Engineer: The surface this nanobody covers on toxin HicA, from Candidatus Paceibacterota, spans helices, strands and a serine-rich loop.

The target is: MTKRAKRVKKLSTSPENIRFEVLDAILLEHGFICRQPSSGSSHYIYYKKKKQITVPYKRPFIKEVYIKRVRELIEDEKK

The starting binder is: QVQLVETGGGLVQAGGSLRLSCAASGSVSGILAFGWFRQAPGKEREFVATIYSDGGSGYYADSVKGRFTISRDNGKNMVYLQMHSLKPEDTAIYYCAARGRGLQQSPGYDNYWGQGTQVTVSS

Numbering runs sequentially along each chain, without an antibody scheme.

Analyst: All structures here are computed, so every effect on binding is a prediction rather than a measurement. Each design edits the best binder so far, the parent, and is compared with it.

Engineer: What does Tyr52Gly/Gly102Thr do?

Analyst: The modelled interaction gets weaker, with no reliable pose. In the parent, CDR2's Tyr52 lies against target Glu21 and hydrogen-bonds to Asp24, while CDR3's Gly102 only grazes the serine-rich loop. Losing the tyrosine is the likelier cause, though neither edit is isolated.

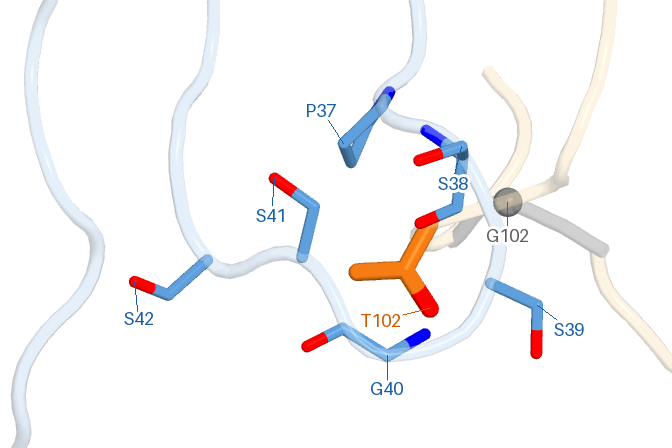
Gly102Thr on the parent's pose near target Pro37 to Ser42, with old side chains gray, new ones orange and target residues blue. Dashes in these pictures mark polar contacts in a single prediction; the text counts only contacts that most of the models share.

Engineer: And Arg99Met?

Analyst: It is predicted to be deleterious. Arg99 in CDR3 forms a salt bridge with target Asp24 and rests against Cys34. Methionine is long but uncharged, which may explain why the pose becomes uncertain.

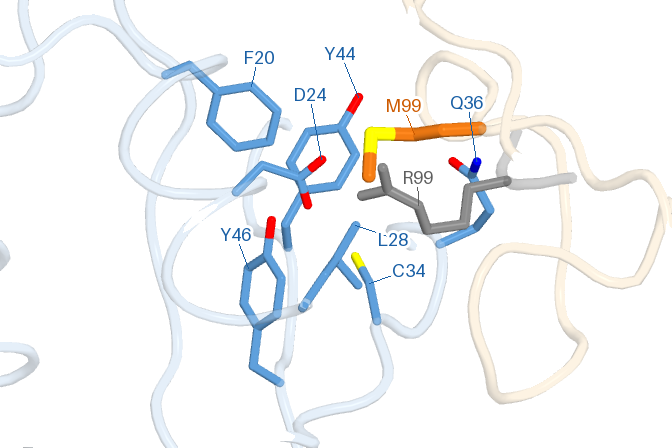
Arg99Met near target Asp24 and Cys34.

Engineer: What about Thr50Glu/Arg99Gln?

Analyst: That is inferior by the score and cannot be placed confidently. Glutamine gives up the salt bridge, and glutamate puts charge where CDR2's Thr50 meets the target's hydrophobic Leu28. Either could hurt.

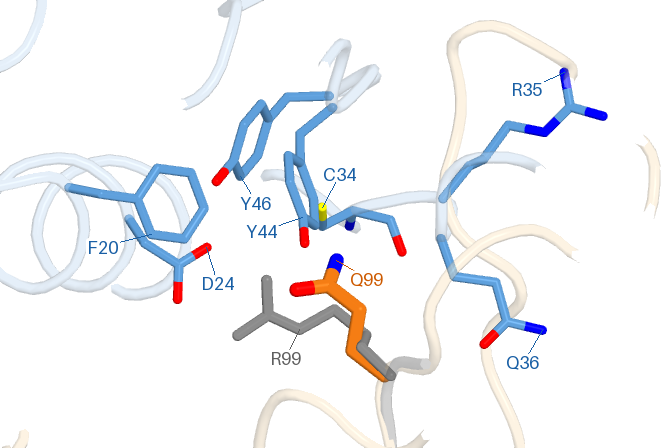
Arg99Gln on the parent's pose near target Asp24 and Cys34.

Engineer: How does Tyr52Arg/Gly108His fare?

Analyst: The modelled interaction weakens, leaving no dependable pose. Arginine might seem suited to the target's acidic Glu21 and Asp24, but it removes the tyrosine's ring and hydroxyl. CDR3's Gly108 has no steady contact to lose, though its flexibility could matter.

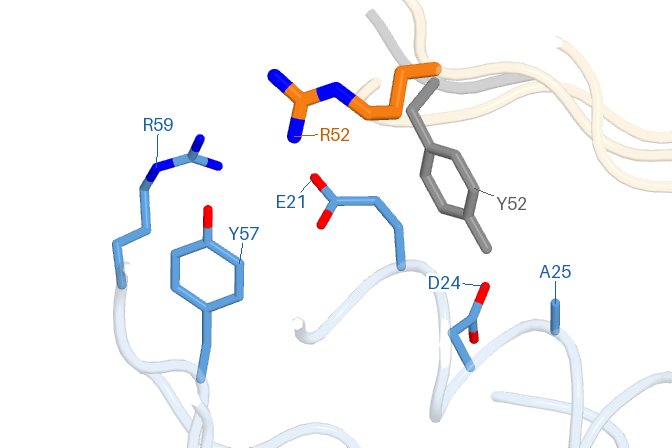
Tyr52Arg on the parent's pose near target Glu21 and Asp24.

Engineer: And Arg99Tyr?

Analyst: It is predicted to be deleterious, with the placement unresolved. An aromatic ring apparently cannot replace the positive charge facing target Asp24.

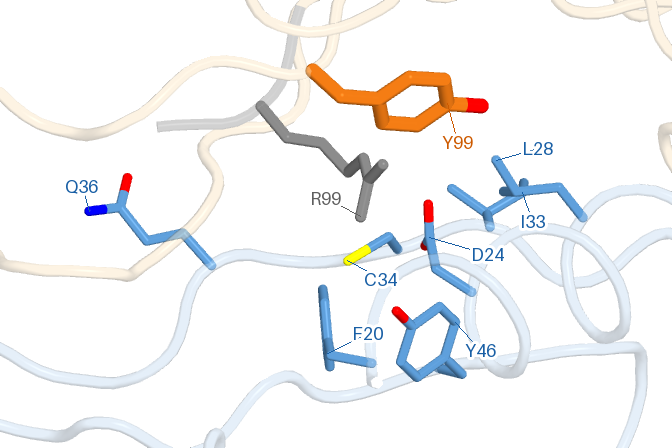
Arg99Tyr near target Phe20 and Asp24.

Engineer: What happens with Leu103Phe?

Analyst: The prediction is neutral. CDR3's Leu103 brushes target Ser39, whereas phenylalanine settles against Gly40. Meanwhile, binder Gly100 loses its backbone hydrogen bond to target Gln36, perhaps cancelling the gain. The parent stays.

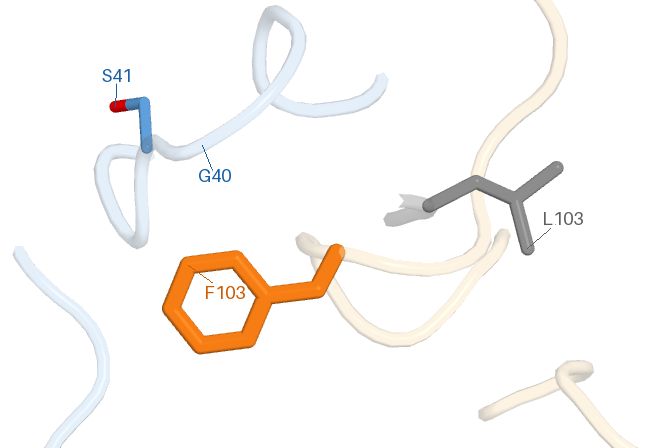
Leu103Phe beside target Gly40 and Ser41.

Engineer: And Thr50Asp?

Analyst: It is inferior by the score, and no convincing pose emerges. Threonine sits against target Leu28 with Asp24 nearby, so a carboxylate probably pays for both shedding water and approaching a like charge.

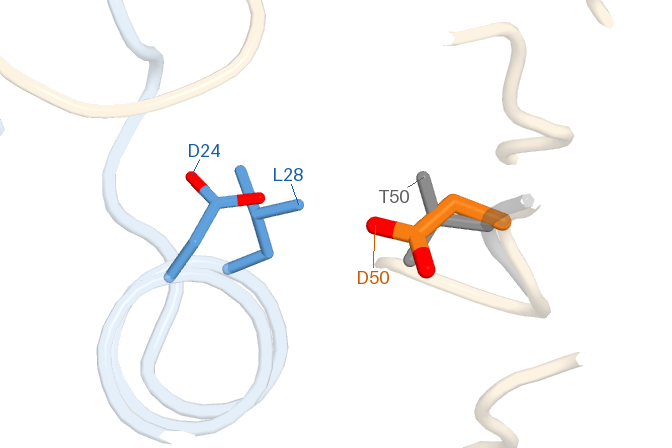
Thr50Asp on the parent's pose near target Asp24 and Leu28.

Engineer: What about Gly102Phe/Tyr109Ser?

Analyst: The modelled interaction gets stronger, making this the parent. Phe102 rests on target Ser42, while Ser109 gives up the tyrosine's contacts with target Arg35, Gln36 and Ser38. Binder Arg101 gains a backbone hydrogen bond to target Tyr44 and packing against Tyr57, although binder Asp62 and Asp110 lose contacts. CDR3 seems to rearrange, and neither edit alone can take the credit.

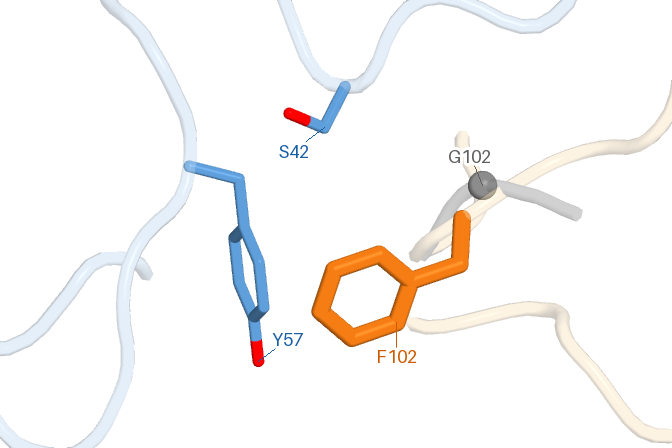
Gly102Phe beside target Ser42 and Tyr57.

Engineer: And Asp54Leu/Ser106Ile?

Analyst: The pair is predicted to be deleterious. Leucine removes a like charge from CDR2 beside target Glu21, but scarcely reaches the residue that aspartate lay against. CDR3 position 106 has no steady contact either way, and binder Leu32 gains packing against target Tyr44, so the contacts offer no clear explanation.

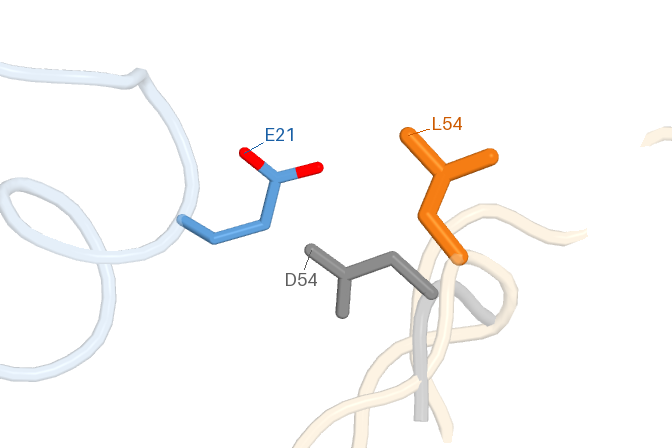
Asp54Leu beside target Glu21.

Engineer: What does Tyr59Asp do?

Analyst: The modelled interaction gets far weaker, with no trustworthy pose. CDR2's Tyr59 lies across target Arg7 and Ala25. Aspartate removes that broad surface and probably brings negative charge too near target Glu29.

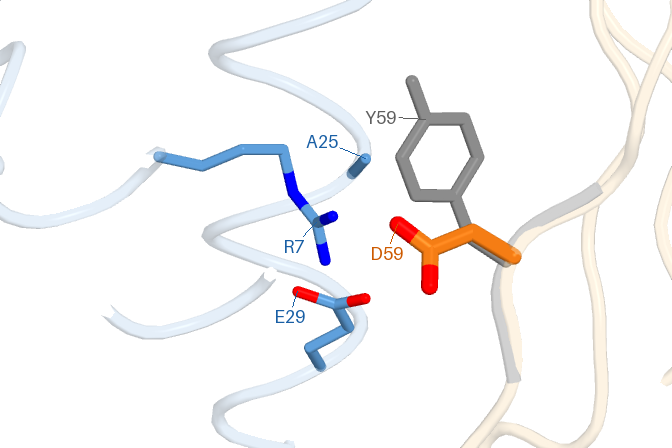
Tyr59Asp on the parent's pose near target Arg7, Ala25 and Glu29.

Engineer: And Arg99Lys/Gly100Leu?

Analyst: This design is superior by the score and becomes the parent. Lysine keeps the salt bridge to target Asp24 and the Cys34 contact, adding packing against Phe20 and Tyr44. Leu100 retains backbone hydrogen bonds to target Gln36 and Tyr44, while binder Arg101 leaves target Tyr57. Lysine may fit this partly aromatic site better, but leucine could also contribute.

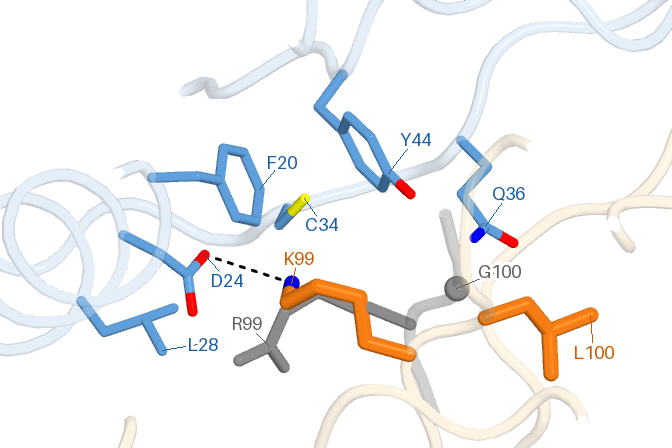
Arg99Lys/Gly100Leu near target Phe20, Asp24, Gln36 and Tyr44.

Engineer: How about Ser109Gly/Asn111Thr?

Analyst: It is predicted to be deleterious. Gly109 only skims target Arg35 to Ser38, and Thr111 preserves asparagine's hydrogen bond to the backbone of target Cys34. Binder Tyr52 loses packing against target Ala25; that, or a floppier CDR3, might be responsible.

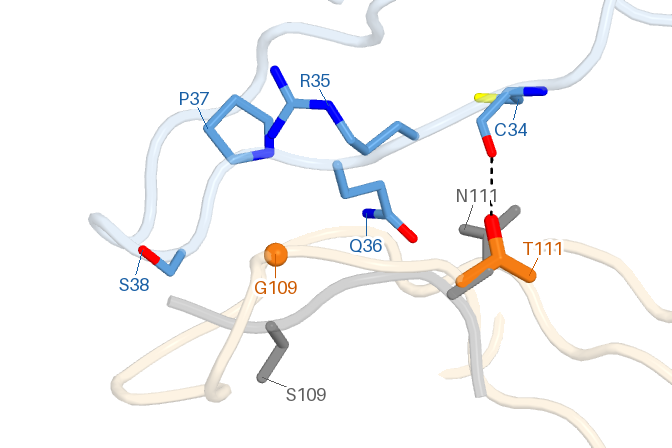
Ser109Gly/Asn111Thr along target Cys34 to Ser38.

Engineer: And Gly108Leu/Asp110His?

Analyst: By the score, it is inferior. Position 108 loses a glancing contact with target Pro37, and position 110 stays at the fringe of target Arg35 and Gln36. These small differences do not explain the result.

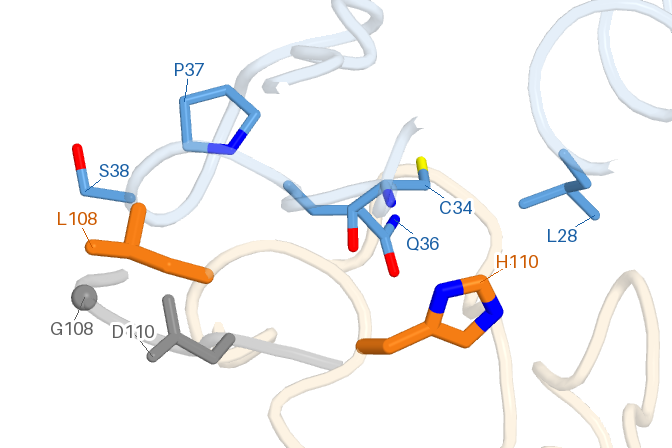
Gly108Leu/Asp110His near target Gln36 and Pro37.

Engineer: What comes of Gly55Ser?

Analyst: It is predicted to be beneficial and is carried forward. Glycine makes no steady contact here in CDR2, whereas serine hydrogen-bonds to target Glu21. Binder Tyr59 also bonds to that glutamate, and binder Asp54 no longer crowds it with like charge. This polar network plausibly outweighs the lost packing between binder Tyr52 and target Ala25.

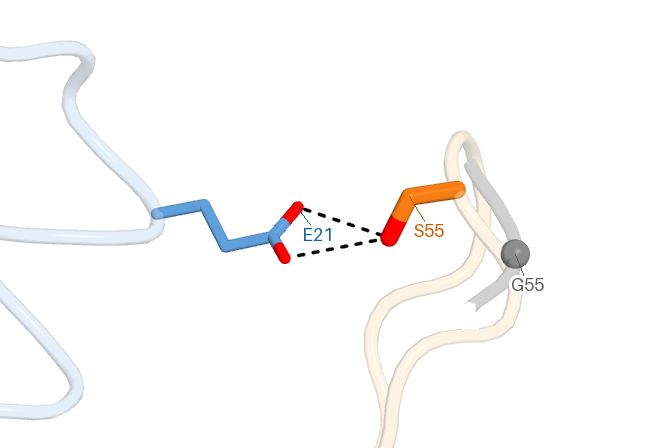
Gly55Ser beside target Glu21.

Engineer: And Leu103Thr?

Analyst: The modelled interaction is about unchanged, so leucine stays. Neither residue contacts the target steadily. Elsewhere, binder Tyr60 and Asp62 gain hydrogen bonds near the target's N-terminus, while packing against target Arg7, Leu28 and Ile33 is lost, possibly an even trade.

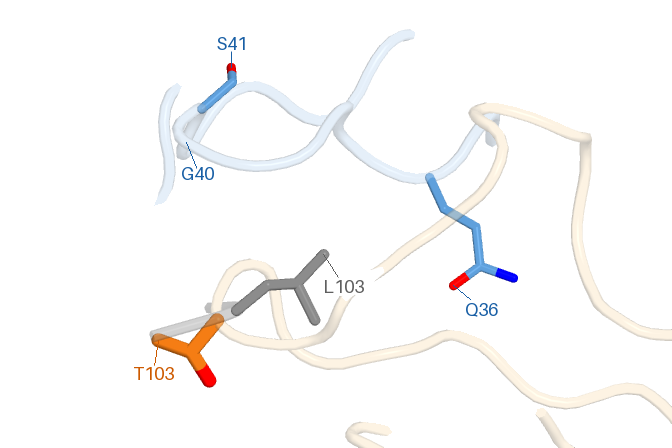
Leu103Thr near target Gln36, Gly40 and Ser41.

Engineer: What about Phe102Pro?

Analyst: The modelled interaction strengthens, giving a new parent. Phenylalanine lies against target Ser41 and Ser42; proline keeps Ser42 and reaches Tyr44 and Tyr57. Its compact ring probably suits those aromatic side chains and may stiffen CDR3.

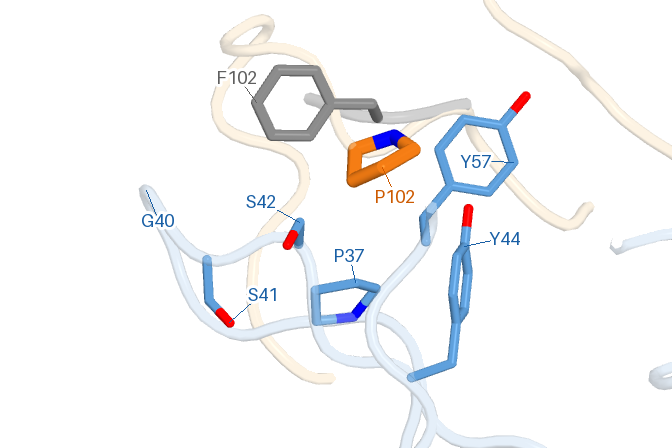
Phe102Pro beside target Ser42, Tyr44 and Tyr57.

Engineer: And Pro107Gly?

Analyst: It is predicted to be neutral and is not kept. Neither residue holds a target contact, and binder Asp110 loses its salt bridge to target Arg35 at no apparent cost.

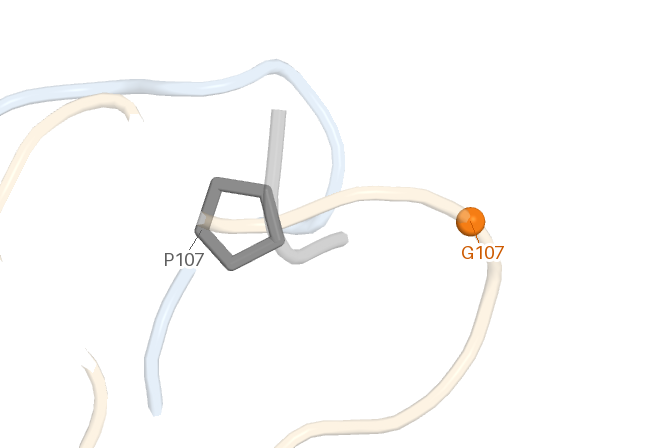
Pro107Gly, with no target residue close enough to draw.

Engineer: How does Ala33Ser/Leu100Phe fare?

Analyst: It is superior by the score and is kept. CDR1 position 33 has no steady contact before or after, and Phe100 maintains the backbone bonds to target Gln36 and Tyr44. New backbone hydrogen bonds link binder Ala98 to target Gln36, and binder Leu103 and Gln104 to target Gly40. Either edit may help indirectly by shaping CDR3.

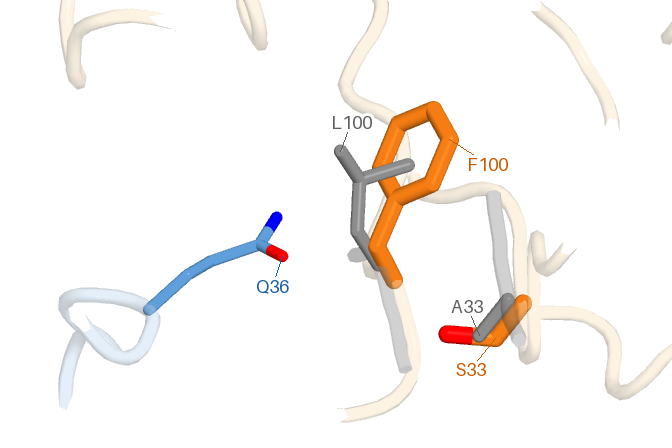
Ala33Ser/Leu100Phe with target Gln36.

Engineer: Which design is best overall?

Analyst: That one, which is far superior to the start by the score and has a confidently predicted interface. It carries Ala33Ser/Gly55Ser/Arg99Lys/Gly100Phe/Gly102Pro/Tyr109Ser.

Its sequence is: QVQLVETGGGLVQAGGSLRLSCAASGSVSGILSFGWFRQAPGKEREFVATIYSDSGSGYYADSVKGRFTISRDNGKNMVYLQMHSLKPEDTAIYYCAAKFRPLQQSPGSDNYWGQGTQVTVSS

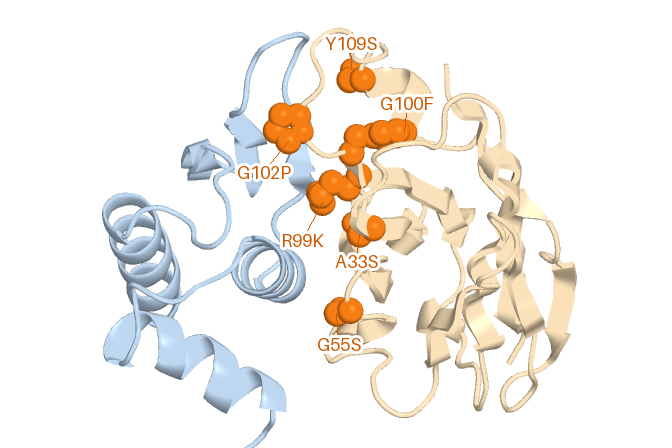
The final complex, with the target pale blue, the binder pale orange and side chains that differ from the start as orange spheres.

Engineer: So what does this target want from a binder?

Analyst: The predictions favor a positive side chain at binder position 99 facing target Asp24, tyrosines at 52 and 59 against the acidic helix, and a small hydrogen-bond donor at 55 for target Glu21. Binder Phe37, Phe47 and Thr50 provide an uncharged cover for target Leu28.

In CDR3, they favor proline at 102 against the target's tyrosines, with a backbone positioned to hydrogen-bond to target Gln36, Gly40 and Tyr44. Binder positions 103 and 107 tolerate the edits tried. Avoid acidic residues at binder positions 50 and 59, uncharged ones at 99 and, less certainly, replacing Tyr52.